# A minibinder at the surface of a DUF3768 domain

A surface that mixes carboxylates with methionines and aromatic rings sets a binder two tasks: to cover nonpolar groups, and to do so without stripping nearby charges of water unless it can offer them other partners. Such a site lay on the target, a DUF3768 domain-containing protein from the Rhizobium/Agrobacterium group, and facing it was a helical minibinder of 63 residues. Every structure and every effect on binding described here was computed rather than measured.

Target sequence: MIDEERTRRIRDLNDELRINGRSLNGSMVAMGQLGQEDREKIIRVYRAAAAFDEWPEGDDPYREHDFGKFDVDGESFIFKIDYYSLDEMHGSEHPEDQNTTIRVMTLMYAEDY

Starting binder sequence: RPEQSPEKARKLYEELFARLKERSGDPEARKLRAKLEIILENAEDIVGAYWPSAVNIARFLAQ

The predicted pose of the binder on its target:
């Protein structure tokens, strides 16, 4: 019961960052080959990630919405969301607490993951 | 979620390092490169431990 509420909060915070592209203590980055593409291409990939609504158990077993694989114009990409403490040196012990967690969303070609 | 390849994660960091080297005239690029060099030399778990640093470097390079 408490675990389900915690998971729902984590999922809602991850969805906020993904859909809006920004959130408190949240940031988005394109990495690898994607990070070197034109801004217009990166925005198209981001928009596809923001519209993503497929959550297969193999990719999202804990229902946190912290990873997804998707296609844009015949190319495959992933997004992933990672949680760090404010010191940026450790994983967050409380990903459900936006005030003490740095949330990082990374976009990249699937082949770079 | 699927596991990220440690070898590909290291390649991502090495690509950031090479791009910072191209900007060695910029003091900030030299500072970031020095930090990244330490990460590459000492990280046993390169996949997750230093990702916020990689993000900051990528943002610097995008400017």
């Amino acid at each position: 019961m408490i675990d389900e509420e915690r998971t729902r909060r984590i999922r809602d915070l991850n969805d906020e960052l993904r859909i809006n592209g920004r959130s408190l203590n949240g940031s988005m980055v394109a990495m690898g080959q994607l990070g070197q593409e034109d801004r217009e291409k990166i925005i198209r990939v981001y928009r596809a990630a923001a519209a993503f609504d497929e959550w297969p158990e193999g990719d999202d077993p804990y229902r946190e919405h912290d990873f997804g694989k998707f296609d844009v114009d015949g190319e495959s990409f992933i997004f992933k969301i990672d949680y760090y403490s404010l010191d940026e040196m450790h994983g967050s012990e409380h990903p459900e607490d936006q005030n003490t967690t740095i949330r990082v969303m990374t976009l990249m070609y699937a082949e770079d993951y | 979620r699927p596991e990220q390849s440690p070898e590909k994660a290291r390649k991502l960091y090495e690509e950031l390092f090479a791009r910072l080297k191209e900007r060695s005239g910029d003091p900030e690029a030299r500072k970031l490169r020095a930090k990244l060099e330490i990460i590459l030399e000492n990280a046993e778990d390169i996949v997750g431990a230093y990702w916020p640093s990689a993000v900051n470097i990528a943002r610097f390079l995008a400017q």

In the starting model, the binder's N-terminal loop reached target Asp66, Phe67, Asp82 and Tyr113. Helix 1 lay by target Met108 and the end of the target chain, while helix 3 crossed target Val29, Met31 and Tyr84. Each mutant was made from the running best binder and compared with it.

## 1. Pro52→Met

The predicted effect of Pro52→Met on binding was positive. In helix 3, the proline had rested against target Tyr84 and Glu88. Methionine kept those partners and extended to target Val104, while binder Leu12 gained contact with target Met31. The longer, flexible side chain probably covered this patch more fully, although removing a proline may also have eased the helix. This mutant became the running best.

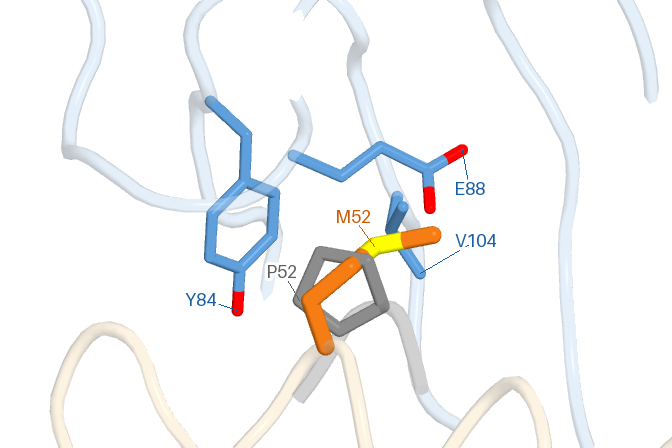
Pro52→Met beside target Tyr84, Glu88 and Val104, with the old side chain in gray, the new one in orange and target residues in blue. The close-ups each come from a single predicted structure, whose polar contacts are dashed; the text follows the consensus of the predictions, so the two can differ.

## 2. Ala54→Ile

Predicted affinity for Ala54→Ile showed a steep decline from the running best. Alanine, in helix 3, had only grazed target Met31. Isoleucine pressed against it, but binder Leu12 lost its own contact with that methionine, and binder Trp51 no longer lay against target Thr106. The branched side chain seemed to gain its contact at the expense of its neighbours. Alanine was retained.

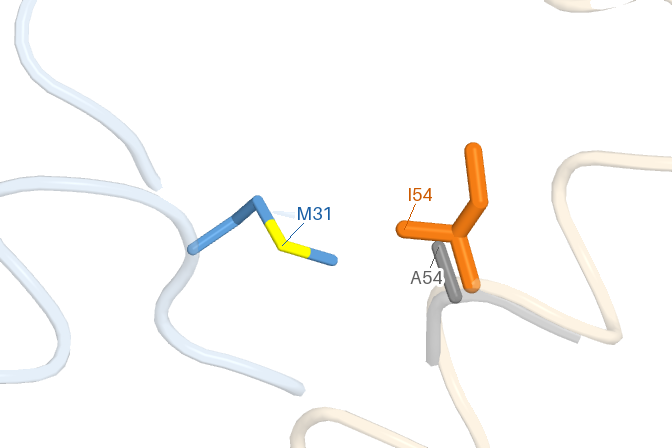
Ala54→Ile beside target Met31.

## 3. Glu3→Ala

In mutant Glu3→Ala, modelled target binding was essentially preserved. Both residues made only marginal contact with target Tyr113 from the N-terminal loop, suggesting that the carboxylate contributed little to recognition. The mutation was not carried forward.

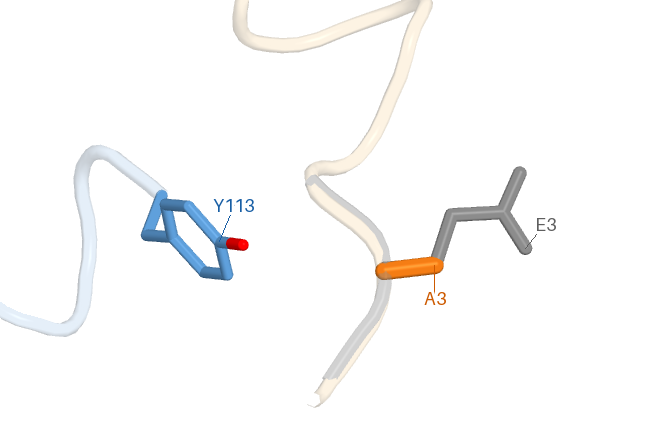
Glu3→Ala beside target Tyr113.

## 4. Ala58→Lys

For the Ala58→Lys variant, the computed verdict was a severely impaired binder. The alanine methyl group in helix 3 had sat against target Met31. With lysine, the binder could not be placed reliably, so its new contacts were unknown. A long, charged side chain plausibly fitted poorly at this close nonpolar contact, and the mutant was dropped.

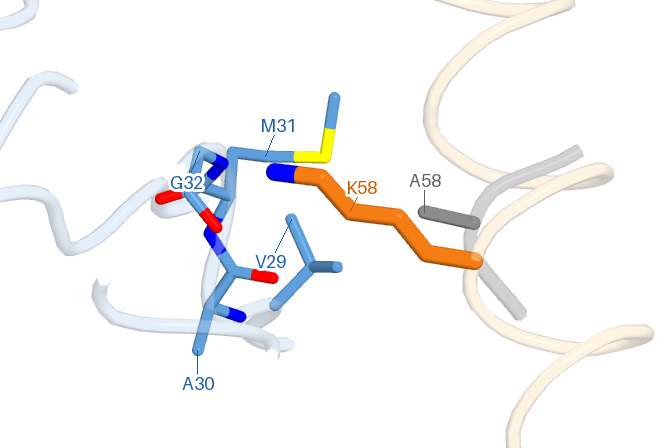
Ala58→Lys, laid onto the earlier design's pose, with target Val29, Ala30, Met31 and Gly32.

## 5. Arg1→Glu

The expected effect of Arg1→Glu on binding was strongly negative. At the binder's N-terminus, arginine had formed salt bridges with target Asp66 and Asp82 and a hydrogen bond to the backbone of target Ile81. It also lay against target Phe67 and Lys80, despite sharing the lysine's positive charge. The mutant gave no dependable model of the complex. Glutamate presumably turned attraction to the aspartates into repulsion, outweighing any relief near the lysine. Arginine stayed.

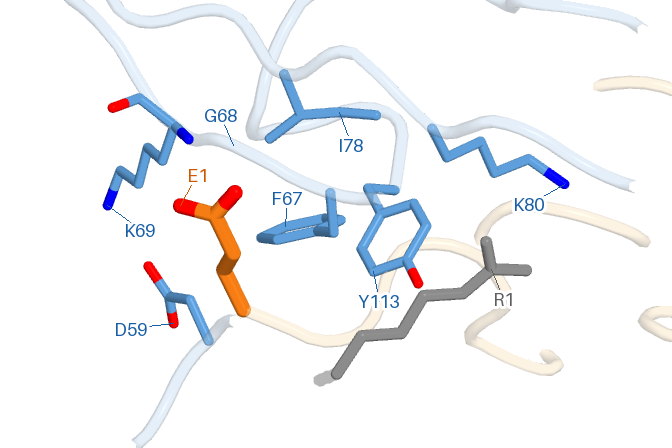
Arg1→Glu, laid onto the earlier design's pose, among target residues including Asp59, Phe67, Lys80 and Tyr113.

## 6. Trp51→Arg/Met52→Arg

With Trp51→Arg/Met52→Arg, predicted affinity fell far below that of the running best. Binder Trp51 had contacted target Met31, Lys80 and Thr106, hydrogen-bonding to the threonine, while binder Met52 covered target Tyr84, Glu88 and Val104. The mutant's position on the target was uncertain. Adjacent positive charges may have been costly to bury along this stretch of helix 3, but their individual effects could not be separated. Neither was kept.

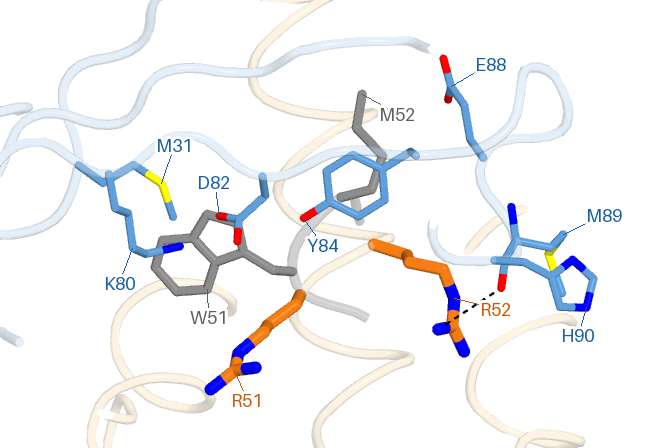
Trp51→Arg/Met52→Arg among target residues including Met31, Lys80, Tyr84 and Glu88.

## 7. Gln4→Tyr

Mutant Gln4→Tyr left computed target binding about the same. Like glutamine, the tyrosine in the N-terminal loop lay against target Tyr113, and it added a hydrogen bond from its backbone to that residue and a contact with target Lys80. Binder Val55 also reached target Tyr84, but binder Ser5 lost its main-chain hydrogen bond with target Tyr113. Gains and losses apparently balanced, and glutamine remained.

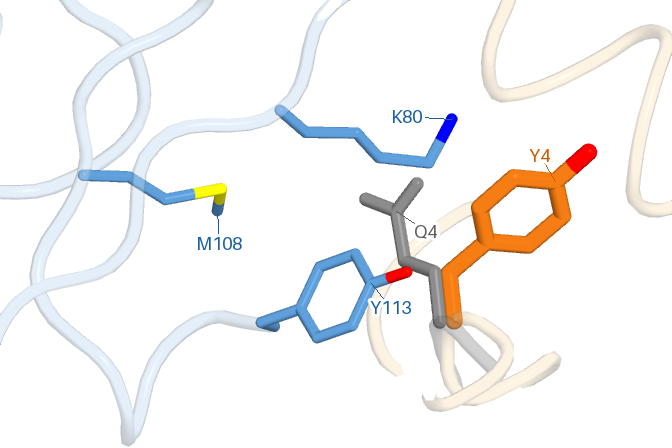
Gln4→Tyr with target Lys80, Met108 and Tyr113.

## 8. Ala49→Asn/Arg59→Leu

The Ala49→Asn/Arg59→Leu variant was predicted to be a greatly impaired binder. In helix 3, Ala49 had skirted target Tyr84 and Met89, and Arg59 had hydrogen-bonded to target Ser27. No trustworthy arrangement emerged for the mutant. Leucine's side chain could not supply that hydrogen bond, and asparagine may have crowded a largely nonpolar edge. Either or both could have been responsible, and the pair was discarded.

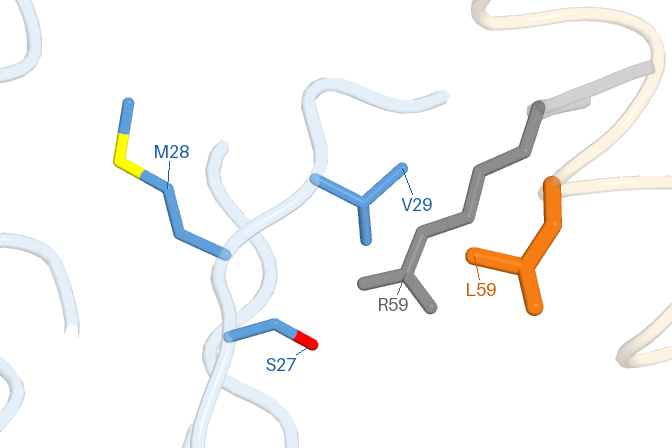
Arg59→Leu, laid onto the earlier design's pose, with target Ser27, Met28 and Val29.

## 9. Lys31→Glu/Trp51→Asn

Lys31→Glu/Trp51→Asn had a positive effect on predicted binding. Binder position 31, in helix 2, made no persistent target contact with either side chain. At binder position 51, asparagine gave up tryptophan's packing and its hydrogen bond to target Thr106, only brushing target Lys80 and Tyr84. Target Met31 gained contact with binder Leu16 and lost it with binder Ala58, and binder Arg59 lost its hydrogen bond to target Ser27.

These contacts did not readily explain the gain. Removing the bulky indole may have let the helices settle differently, but neither mutation was tested alone. Both entered the running best.

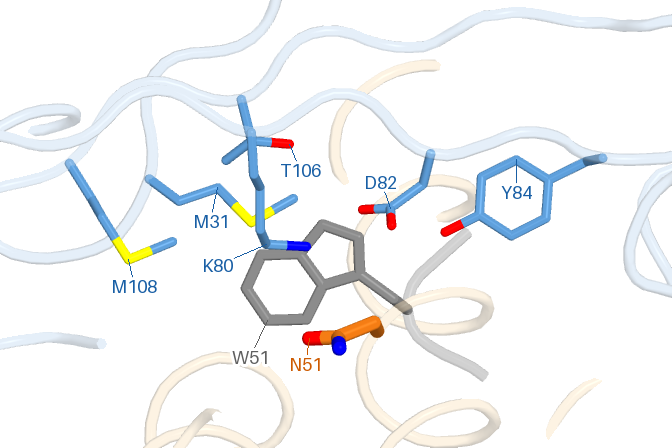
Trp51→Asn among target residues including Met31, Lys80, Tyr84 and Thr106.

## 10. Arg1→Glu

Modelled affinity for Arg1→Glu, now made in the new running best, again declined sharply. Arginine had still bridged target Asp66 and Asp82, touched target Phe67 and hydrogen-bonded to the backbone of target Ile81. Once more the mutant could not be positioned with confidence. The apparent need for a cation here had outlasted the changes in the helices, and arginine was kept.

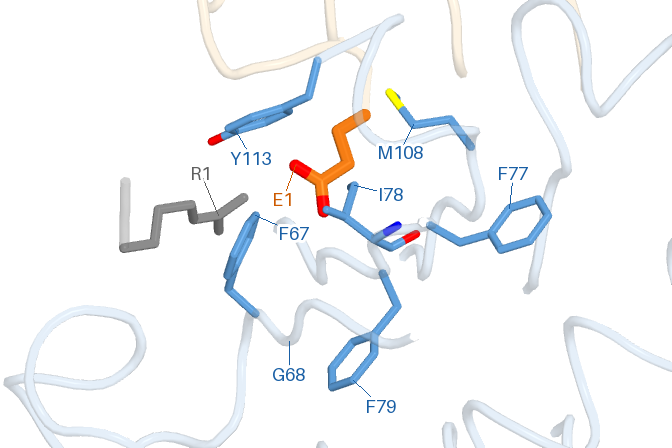
Arg1→Glu, laid onto the earlier design's pose, among target residues including Phe67, Ile78, Met108 and Tyr113.

## 11. Met52→Ala

In mutant Met52→Ala, predicted target binding was greatly diminished. By this stage the methionine lay across target Tyr84, Glu88, Met89 and His90. Shortening it left the binding geometry unresolved. A methyl group could hardly span that patch, which suggested that methionine offered useful packing beyond the mere absence of proline. It was retained.

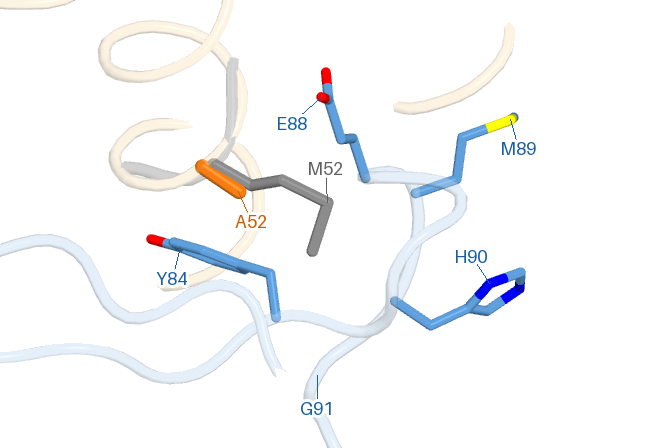
Met52→Ala, laid onto the earlier design's pose, with target Tyr84, Glu88, Met89, His90 and Gly91.

## 12. Lys35→Asn

The computed verdict on Lys35→Asn was a much weaker binder. From helix 2, lysine had leaned on target Met89, in a loop that also carried the acidic Asp87 and Glu88. The mutant's contacts could not be assigned reliably. Short, neutral asparagine probably lacked both the hydrocarbon reach to the methionine and the charge to complement the loop. Lysine stayed.

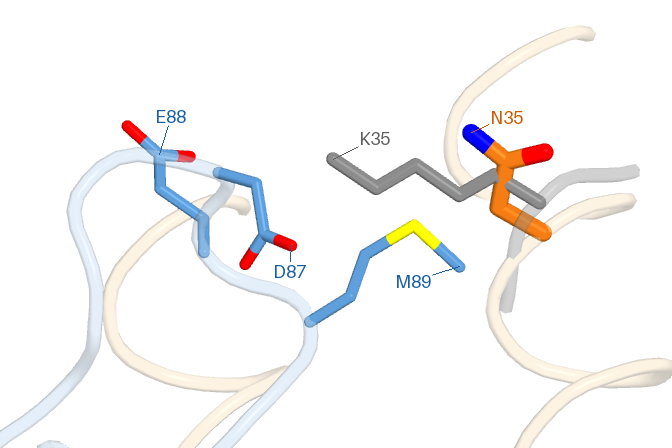
Lys35→Asn, laid onto the earlier design's pose, with target Asp87, Glu88 and Met89.

## 13. Leu12→Met/Met52→Arg

The modelled effect of Leu12→Met/Met52→Arg on binding was negative. In helix 1, Met12 kept leucine's contacts with target Met31 and Met108 and added target Gly32. Binder Arg52 still met target Tyr84 and His90, but exchanged packing against target Glu88 and Met89 for a hydrogen bond to the latter's backbone. Binder Leu16, Ala54 and Val55 all lost their hold on target Met31. Reduced nonpolar coverage was a likely cause, though it could not be assigned to either mutation alone. Both were set aside.

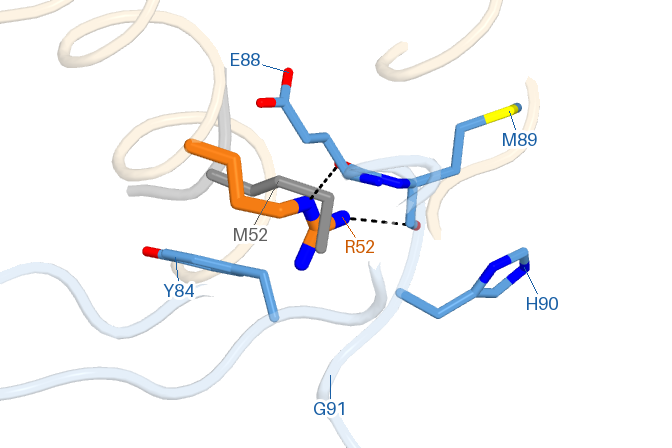
Met52→Arg with target Tyr84, Glu88, Met89, His90 and Gly91.

## 14. Arg19→Lys/Ala54→Gly

Expected affinity for Arg19→Lys/Ala54→Gly declined from the running best. Position 19, in helix 1, stayed in glancing contact with target Gln36. Binder Gly54 made a hydrogen bond through its backbone to target Tyr84, but alanine's contact with target Met31 vanished, as did those of binder Leu16 and Val55. Glycine may have loosened the helix and its packing, although a contribution from the lysine could not be excluded. The running best was unchanged.

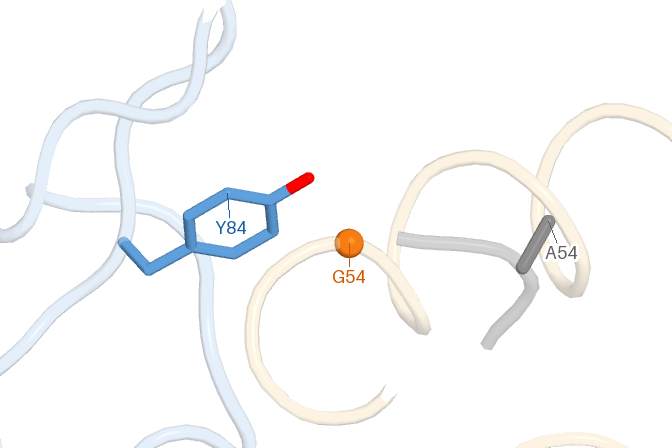
Ala54→Gly beside target Tyr84, with the old binder laid onto the new pose.

## 15. Asn56→Leu

Mutant Asn56→Leu showed enhanced target binding in the prediction. Asparagine, in helix 3, had scarcely reached target Glu88, whereas leucine settled against it. A glutamate has methylene groups beneath its charged tip, and leucine may have covered these while also favoring the helix more than asparagine did. This mutant became the running best.

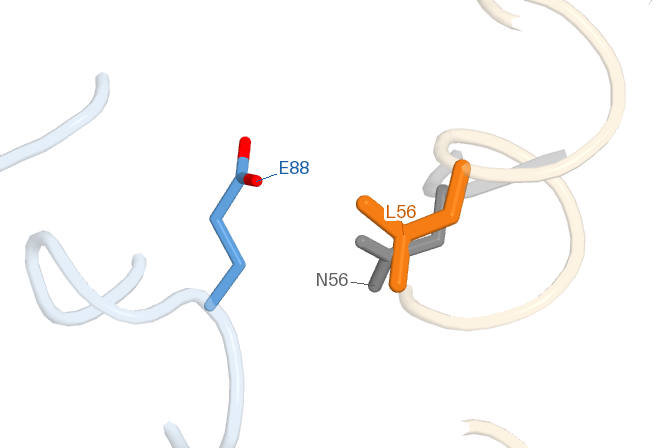
Asn56→Leu beside target Glu88.

## 16. Lys35→Arg

The Lys35→Arg variant was computed to be a roughly equivalent binder. Lysine now hydrogen-bonded to the backbone of target Asp87 and lay along target Glu88 and Met89. Arginine kept the hydrogen bond and the methionine contact, and engaged target Glu88 through a salt bridge and a hydrogen bond to its backbone. The added polar contacts brought no clear benefit, perhaps because they replaced similar ones with water. Lysine was retained.

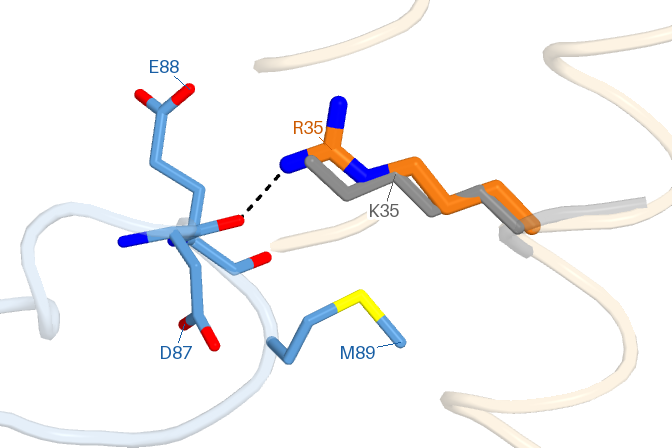
Lys35→Arg with target Asp87, Glu88 and Met89.

## The resulting design and the target's preferences

The overall best was mutant 15, which carried Lys31→Glu/Trp51→Asn/Pro52→Met/Asn56→Leu. It was predicted to bind far better than the starting design, and its interface was modelled with confidence.

Final binder sequence: RPEQSPEKARKLYEELFARLKERSGDPEARELRAKLEIILENAEDIVGAYNMSAVLIARFLAQ

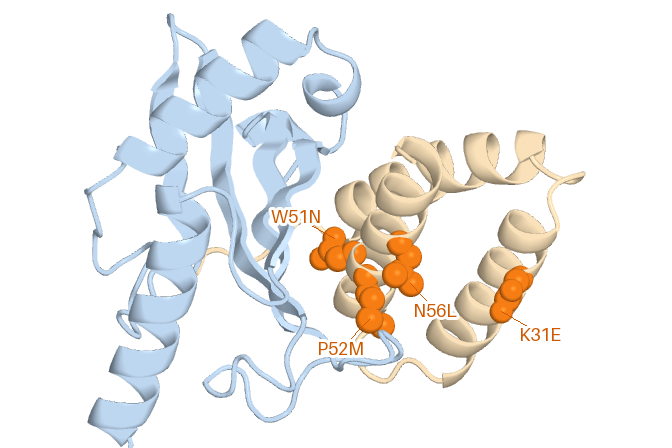
The whole final complex, with the target in pale blue, the binder in pale orange and the side chains that differ from the start as orange spheres.

The predictions favored long, positively charged side chains opposite the target's acidic patches. Binder Arg1 paired with target Asp66 and Asp82, and either lysine or arginine at binder position 35 suited the target loop from Asp87 to Met89. They also favored nonpolar cover for that loop, with binder Met52 spanning it and target Tyr84, and binder Leu56 against target Glu88. Around target Met31, the preferred arrangement was small alanines at binder positions 54 and 58, alongside Leu16 and Val55. Tryptophan at binder position 51 was dispensable, at least when replaced by asparagine together with Lys31→Glu, and the changes tried at binder positions 3 and 4 mattered little.

The predictions disfavored reversing the charge at binder position 1, shortening the side chains at 35 or 52, and adding bulk at 54 or 58. Arginine at 51 or 52, glycine at 54 and Ala49→Asn/Arg59→Leu also fared poorly, though only double mutants supplied that evidence. Added contacts alone were an unreliable guide, and the favored designs combined complementary charges with close, uncrowded packing around the target's methionines.